Interviewer: What chemical problem does this site pose?

Designer: A binder must cover hydrophobic side chains interspersed with charged groups and exposed backbone, across helices and loops of D,D-heptose 1,7-bisphosphate phosphatase from Bacillales. All structures and outcomes here are computed rather than measured, so real binding may differ.

Interviewer: The target sequence is MNVAFFDRDGTIIEDYEDHEWARVKKPVFMDGAIETLDHIQKQGYTVIIITNQYLINEGYISYEQYETINSSMLHVLKEHNISIQEVFYCPHRRDEGCRCIKPNVGMIEQALMNYPEIRLDHSFIVGDSKVDVDLATKLGIRGYGIRVTNEQPNVTLIDTISDLQFVINKNDK

The starting minibinder, of 63 residues, is MSKRERKIAFVIENMRRLIAAYARAAAGESDDDGAGSPQNMREAFAVRMGILSRVLARYEEEQ

The two are predicted to dock like this:
């Protein structure tokens, strides 16, 4: 199983300021996100979402509000024949010292617990925050940073999510 | 042994093999590249070894 690990907010769907999330009623997809996920899937990758959701335990939104947005996103993706294998999230506050908040490896560990056939060396991470590319570097796998880099050799700086359609192809290692 | 038990045993054995391979790579003892792994990759192999060790421990607890 070769995995494309996607960040959610600012990568697949639009992000907002922490205090604005409570009024968000439906996901708004980033331009090119659905087409890019379709391309990645056609290149033979399983898509897994890993998302920091400190908004929950910091009290900005409830679990039900998170689940509403998440379920609506997955419904729209399914209508476009996009299969998300699983969504892993970290609800912990930024100051809790948890093991799952990116760039800690706890959500990757949860994914391997459920899918021990994952081949990390044939997998990659994409996101719009430094924590996403730092996680990729920590694991020694390809990282794609949307307008972000950590200047490490395993990380490719890209401008938009759509740029993945040019860099992830069937014959890429 | 059942089909399910054989599948779990295969998964456990595979994780043990990977943990051992990552431990050697993290120590710079891998023969795969002929000269050992670069330092930044050695640290990454140590991280992967830690992840799989924790996953394996949970699989063994559930048996």
């Amino acid at each position: 199983m070769n995995v494309a690990f996607f960040d959610r907010d600012g990568t697949i769907i639009e992000d907002y300021e922490d205090h604005e999330w409570a009024r968000v009623k439906k996901p708004v997809f980033m331009d090119g996100a659905i087409e890019t996920l379709d391309h990645i899937q056609k290149q033979g990758y399983t898509v897994i979402i890993i998302t920091n959701q400190y908004l929950i335990n910091e009290g900005y939104i409830s679990y039900e509000q998170y689940e509403t947005i998440n379920s609506s996103m997955l419904h729209v993706l399914k209508e476009h024949n996009i299969s998300i294998q699983e969504v892993f999230y970290c609800p912990h506050r930024r100051d809790e010292g948890c093991r799952c908040i990116k760039p800690n490896v706890g959500m990757i560990e949860q994914a391997l617990m459920n899918y021990p056939e994952i081949r990390l060396d044939h997998s990659f991470i994409v996101g719009d925050s430094k924590v996403d590319v730092d996680l990729a570097t920590k694991l020694g796998i390809r990282g794609y940073g949307i307008r972000v880099t950590n200047e490490q050799p395993n990380v490719t700086l890209i401008d938009t999510i759509s740029d993945l359609q040019f860099v992830i192809n069937k014959n890429d290692k | 042994m059942s089909k399910r038990e054989r599948k779990i045993a295969f998964v456990i054995e595979n994780m043990r093999r990977l943990i051992a391979a990552y431990a050697r790579a993290a120590a710079g003892e891998s023969d795969d590249d002929g000269a050992g792994s670069p330092q930044n990759m050695r640290e990454a192999f140590a991280v992967r070894m830690g992840i799989l060790s924790r996953v394996l421990a949970r699989y063994e607890e559930e048996q």

What do R48W and V55L in the binder's second helix do?

Designer: They are predicted to diminish binding sharply. R48 hydrogen-bonds to the backbone of target L139 and G140, whereas tryptophan keeps only the L139 bond. L55 still meets target L112 and M113, but the binder shifts.

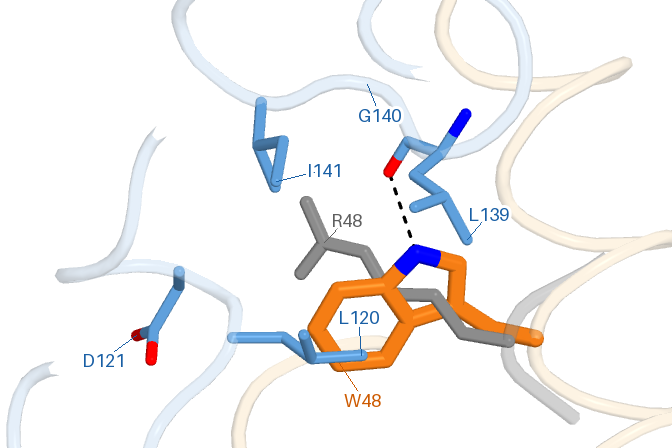
R48W, with the old side chain gray, the new one orange, and target residues including L120, L139 and G140 blue. Each close-up shows one of several predicted models, with close polar atoms joined by dashes; only those that persist from model to model count as bonds in the text.

Interviewer: And M41H with I51N, in the same helix?

Designer: This mutant is computed to be very unfavorable. M41 lies against target G140, and I51 against V105 and E109. The mutant cannot be placed reliably, perhaps because polar asparagine suits that partly hydrophobic patch poorly.

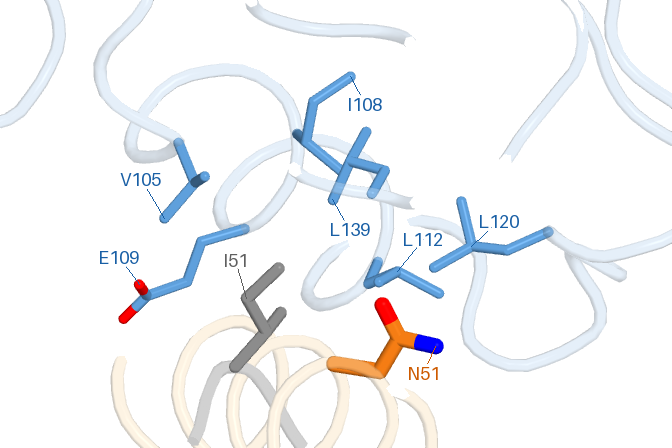
I51N overlaid on the parent pose, near target V105, E109 and L112.

Interviewer: What about K3R with M41T?

Designer: They are expected to hurt. Position 3, in the first helix, makes no lasting contact either way. Threonine loses methionine's contact with target G140, plausibly through shorter reach.

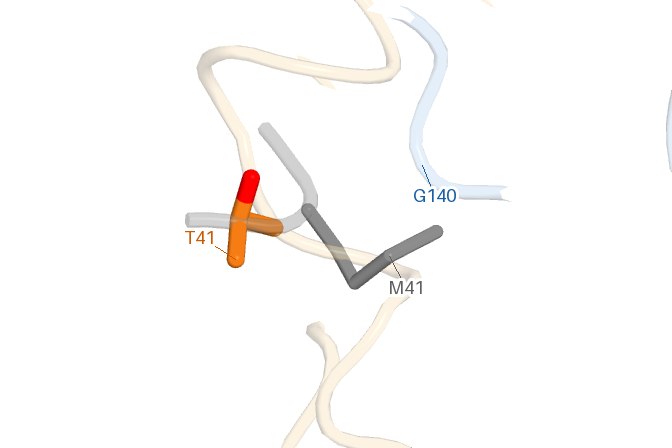
M41T beside target G140.

Interviewer: How do A44V and R54L fare?

Designer: The pair is predicted to be harmful. Binder position 44 moves from target L139 to G140. L54 still touches target E109 but cannot form arginine's salt bridge, a likely cost.

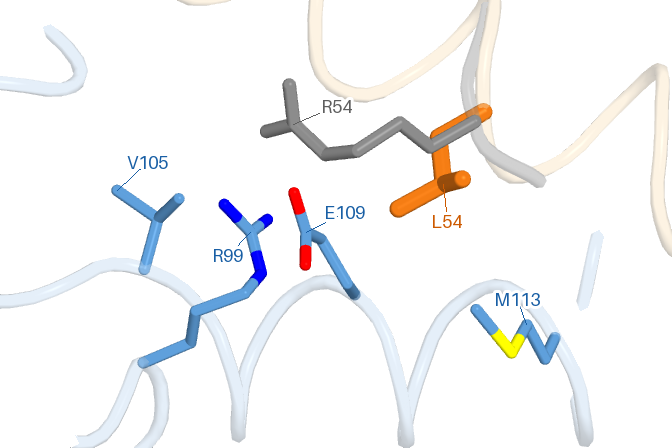
R54L near target R99 and E109.

Interviewer: And V11E with I51Y?

Designer: They are expected to hurt badly, leaving no dependable pose. One puts a charge where valine meets target P116, the other a bulky ring where isoleucine meets V105 and E109. Either could be responsible.

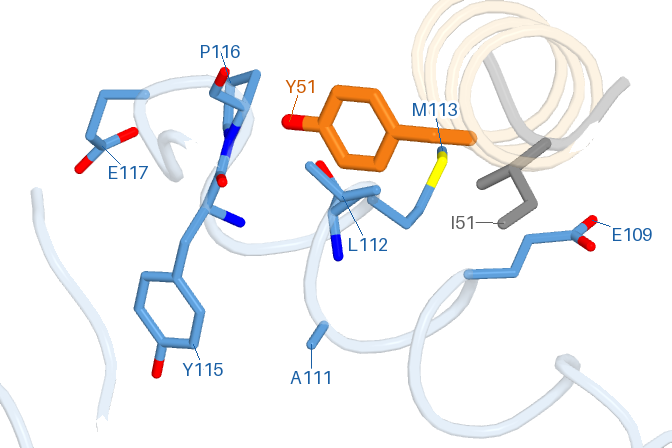
I51Y overlaid on the parent pose, with target E109, L112 and M113.

Interviewer: What happens with A44K and R54T?

Designer: The combination is computed to be strongly unfavorable, and its placement is uncertain. Lysine may crowd alanine's spot against target L139, while threonine gives up the charge that pairs with E109.

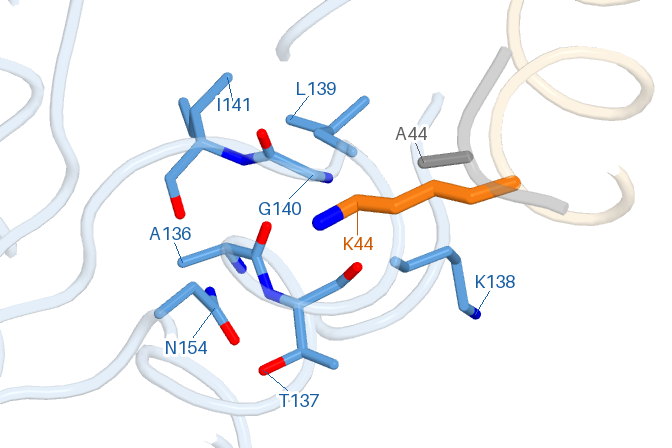
A44K overlaid on the parent pose, near target K138, L139 and G140.

Interviewer: And M41L with R48Q?

Designer: These are predicted to be very harmful, with no convincing bound arrangement. Shorter, neutral glutamine may miss the target backbone that R48 reaches, although replacing M41 beside target G140 could also contribute.

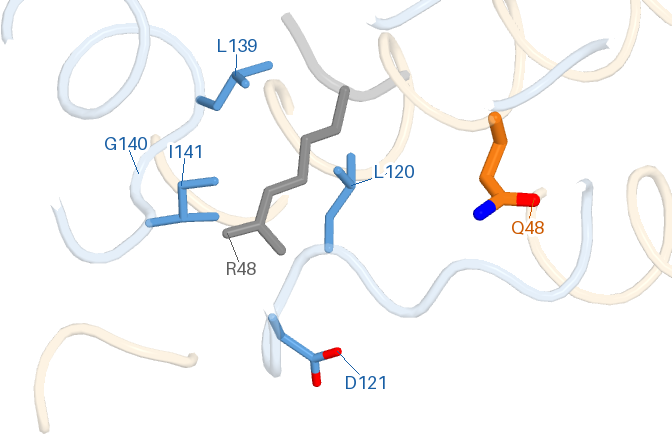
R48Q overlaid on the parent pose, near target L120, L139 and G140.

Interviewer: What of A44L with Y59S?

Designer: They are predicted to diminish binding greatly. Y59 rests on target M113 and hydrogen-bonds to its backbone, while little serine only grazes it. Position 44 trades target L139 for G140, and binder R48 loses target L120.

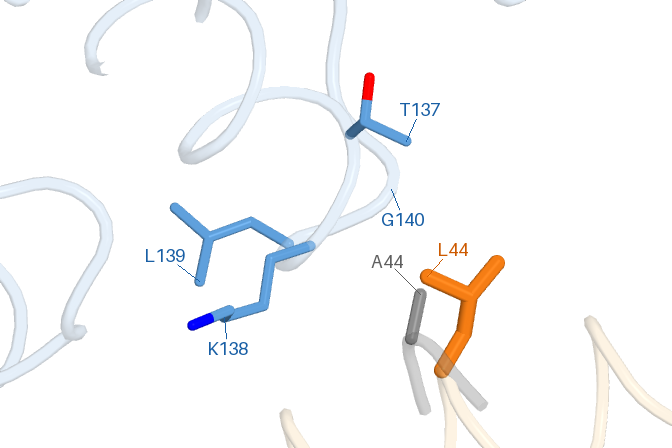
A44L near target L139 and G140.

Interviewer: And L52I with E62Y?

Designer: This mutant is predicted to be harmless but no better, so the parent sequence stays. Position 52 loses target L112, while tyrosine in the binder's tail makes fuller contact with M113. The effects may cancel, or both be small.

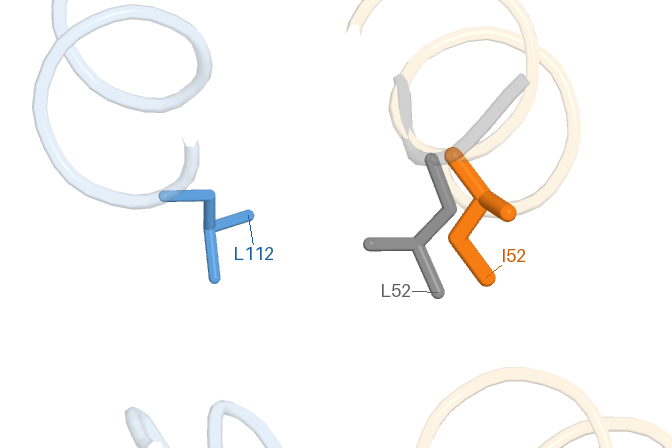
L52I beside target L112.

Interviewer: What about A35G in the connecting loop, with V47T in the second helix?

Designer: They are expected to help, and both enter the parent sequence. G35 brushes target P153, and T47 touches K138 as valine does. Binder K7 and F10 replace V11 against target P116, and F10 also reaches E117, though binder M41 and R48 lose their links to G140. A more flexible loop may permit this resettling.

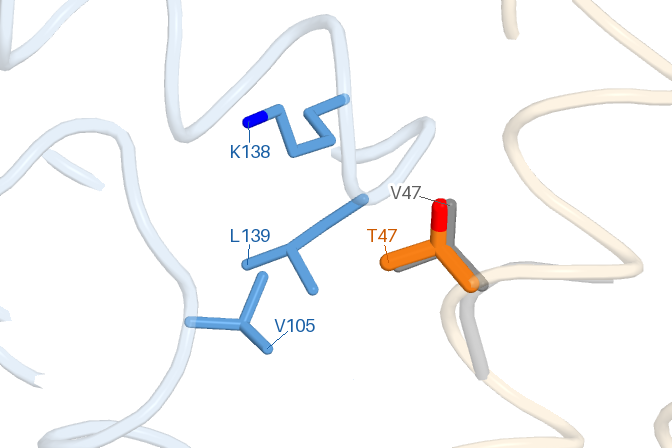
V47T near target V105, K138 and L139.

Interviewer: And K7F with R17S, in the first helix?

Designer: They are computed to be highly unfavorable. F7 keeps target P116, and position 17 swaps contact with target R119 for a hydrogen bond to D121. The cost may be indirect, as binder N14 loses its bond to the P116 backbone and Y59 no longer touches that proline.

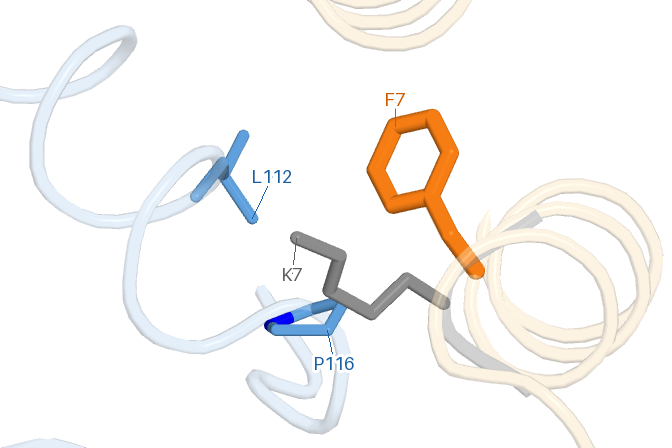
K7F near target L112 and P116.

Interviewer: How about R17K with I51V?

Designer: The pair is predicted to diminish binding. K17 lets go of target R119, and binder K7 and F10 leave P116. Valine retains isoleucine's contacts with target V105 and E109, so the first helix may be the problem.

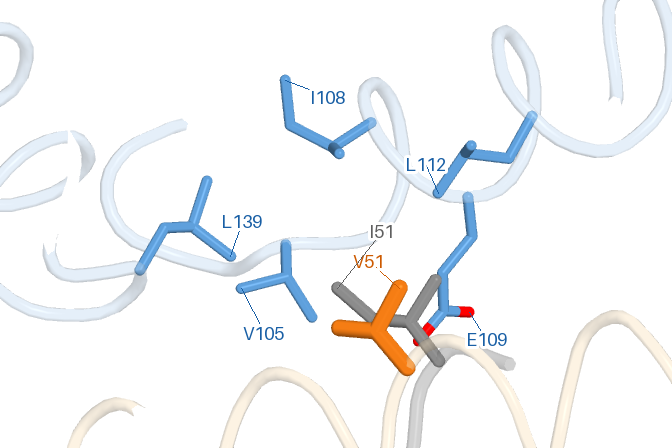
I51V near target V105, E109 and L112.

Interviewer: And G36P with T47V?

Designer: These are computed to be neutral and are not kept. Position 36 still skims target P153, and position 47 still meets K138. This hints that A35G matters more than V47T in the earlier gain, though the added proline clouds the comparison.

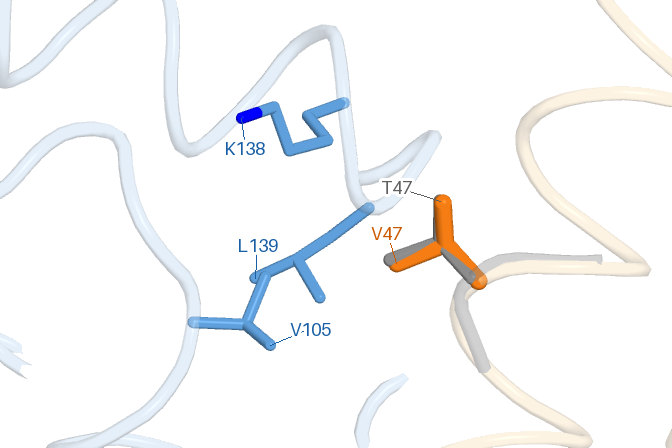
T47V near target V105, K138 and L139.

Interviewer: What do G34L and I51Y do together?

Designer: They are expected to hurt severely. G34 only brushes target G140 and N154, whereas I51 sits against V105 and E109. As with the earlier I51Y mutant, no trustworthy pose emerges, suggesting that tyrosine fits poorly here.

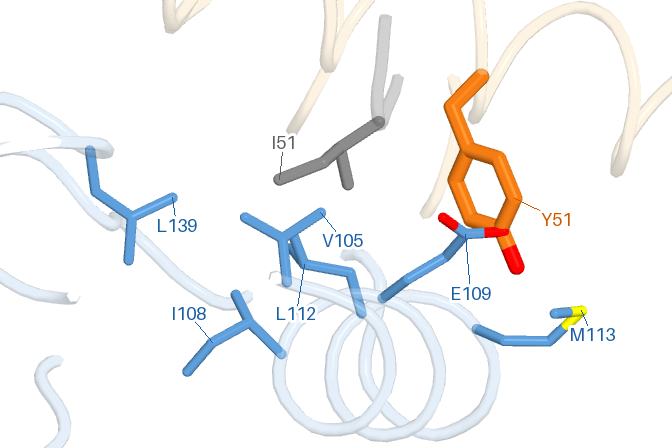
I51Y overlaid on the parent pose, near target V105, E109 and L112.

Interviewer: And N14Y with R58P?

Designer: This mutant is predicted to be very harmful. N14 hydrogen-bonds to the backbone of target P116 and I118, but tyrosine merely grazes R119. Proline loses R58's contact with target M113 and may also distort the second helix.

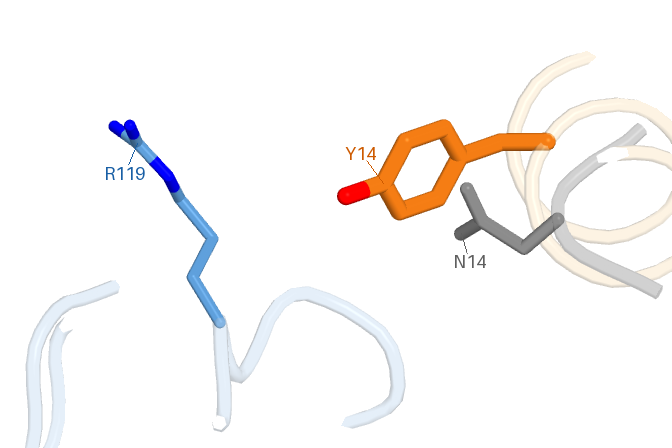
N14Y beside target R119, with the parent binder overlaid on the mutant pose.

Interviewer: What about G34L with G36L?

Designer: They are predicted to boost binding, and both join the parent sequence. Where the glycines hardly reach the target, L34 lies against I141 and N154, and L36 against G140, P153 and N154. The added burial probably outweighs T47's lost contact with target K138, but neither leucine can be credited alone.

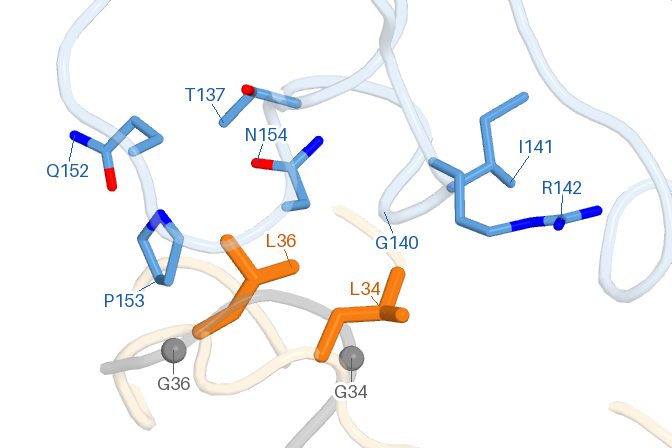
G34L and G36L near target G140, I141, P153 and N154.

Interviewer: And N14R with S30P?

Designer: They are computed to be unfavorable. Arginine trades asparagine's backbone bonds at target P116 and I118 for bonding at E117, and brings positive charge near R119, which may repel it. Loop position 30 has no stable contact before or after.

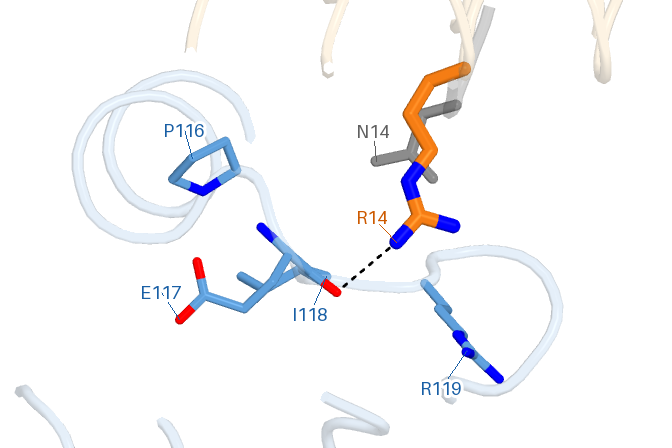
N14R near target P116, E117, I118 and R119.

Interviewer: Which design comes out best overall?

Designer: The one carrying G34L, A35G, G36L and V47T, which is predicted to be far better than the start and has a confidently modelled interface. Its sequence is MSKRERKIAFVIENMRRLIAAYARAAAGESDDDLGLSPQNMREAFATRMGILSRVLARYEEEQ

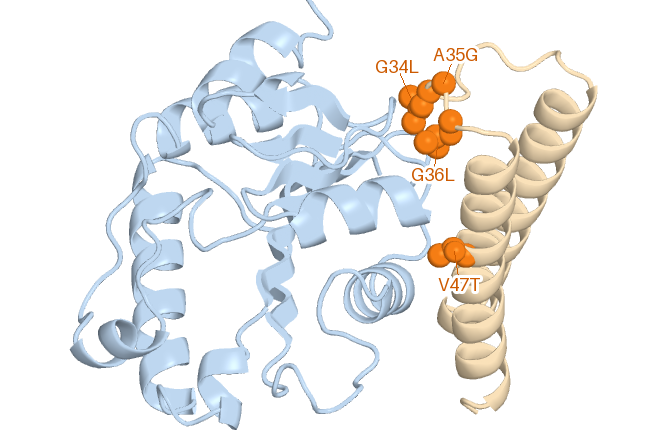
The final complex, with the target pale blue, the binder pale orange and side chains that differ from the start as orange spheres.

Interviewer: What does this target want from a binder?

Designer: Since the mutations come in pairs, individual preferences are inferences. On the second helix, the predictions favor arginine at 48 against target L120 and L139, isoleucine at 51 against V105, E109 and L112, and arginine at 54 to pair with E109. Binder V55, R58 and Y59 cover target M113, with the tyrosine also bonding to backbone.

On the first helix, they favor a compact asparagine at 14 for backbone hydrogen bonds, with K7, F10 and R17 lining the target loop from P116 to R119. Leucines at binder 34 and 36 extend the interface toward target P153 and N154, while position 47 appears to accept valine or threonine.

The predictions argue against asparagine or tyrosine at 51, larger residues at 14 or 44, replacing R48 or R54, shrinking Y59, and proline at 58.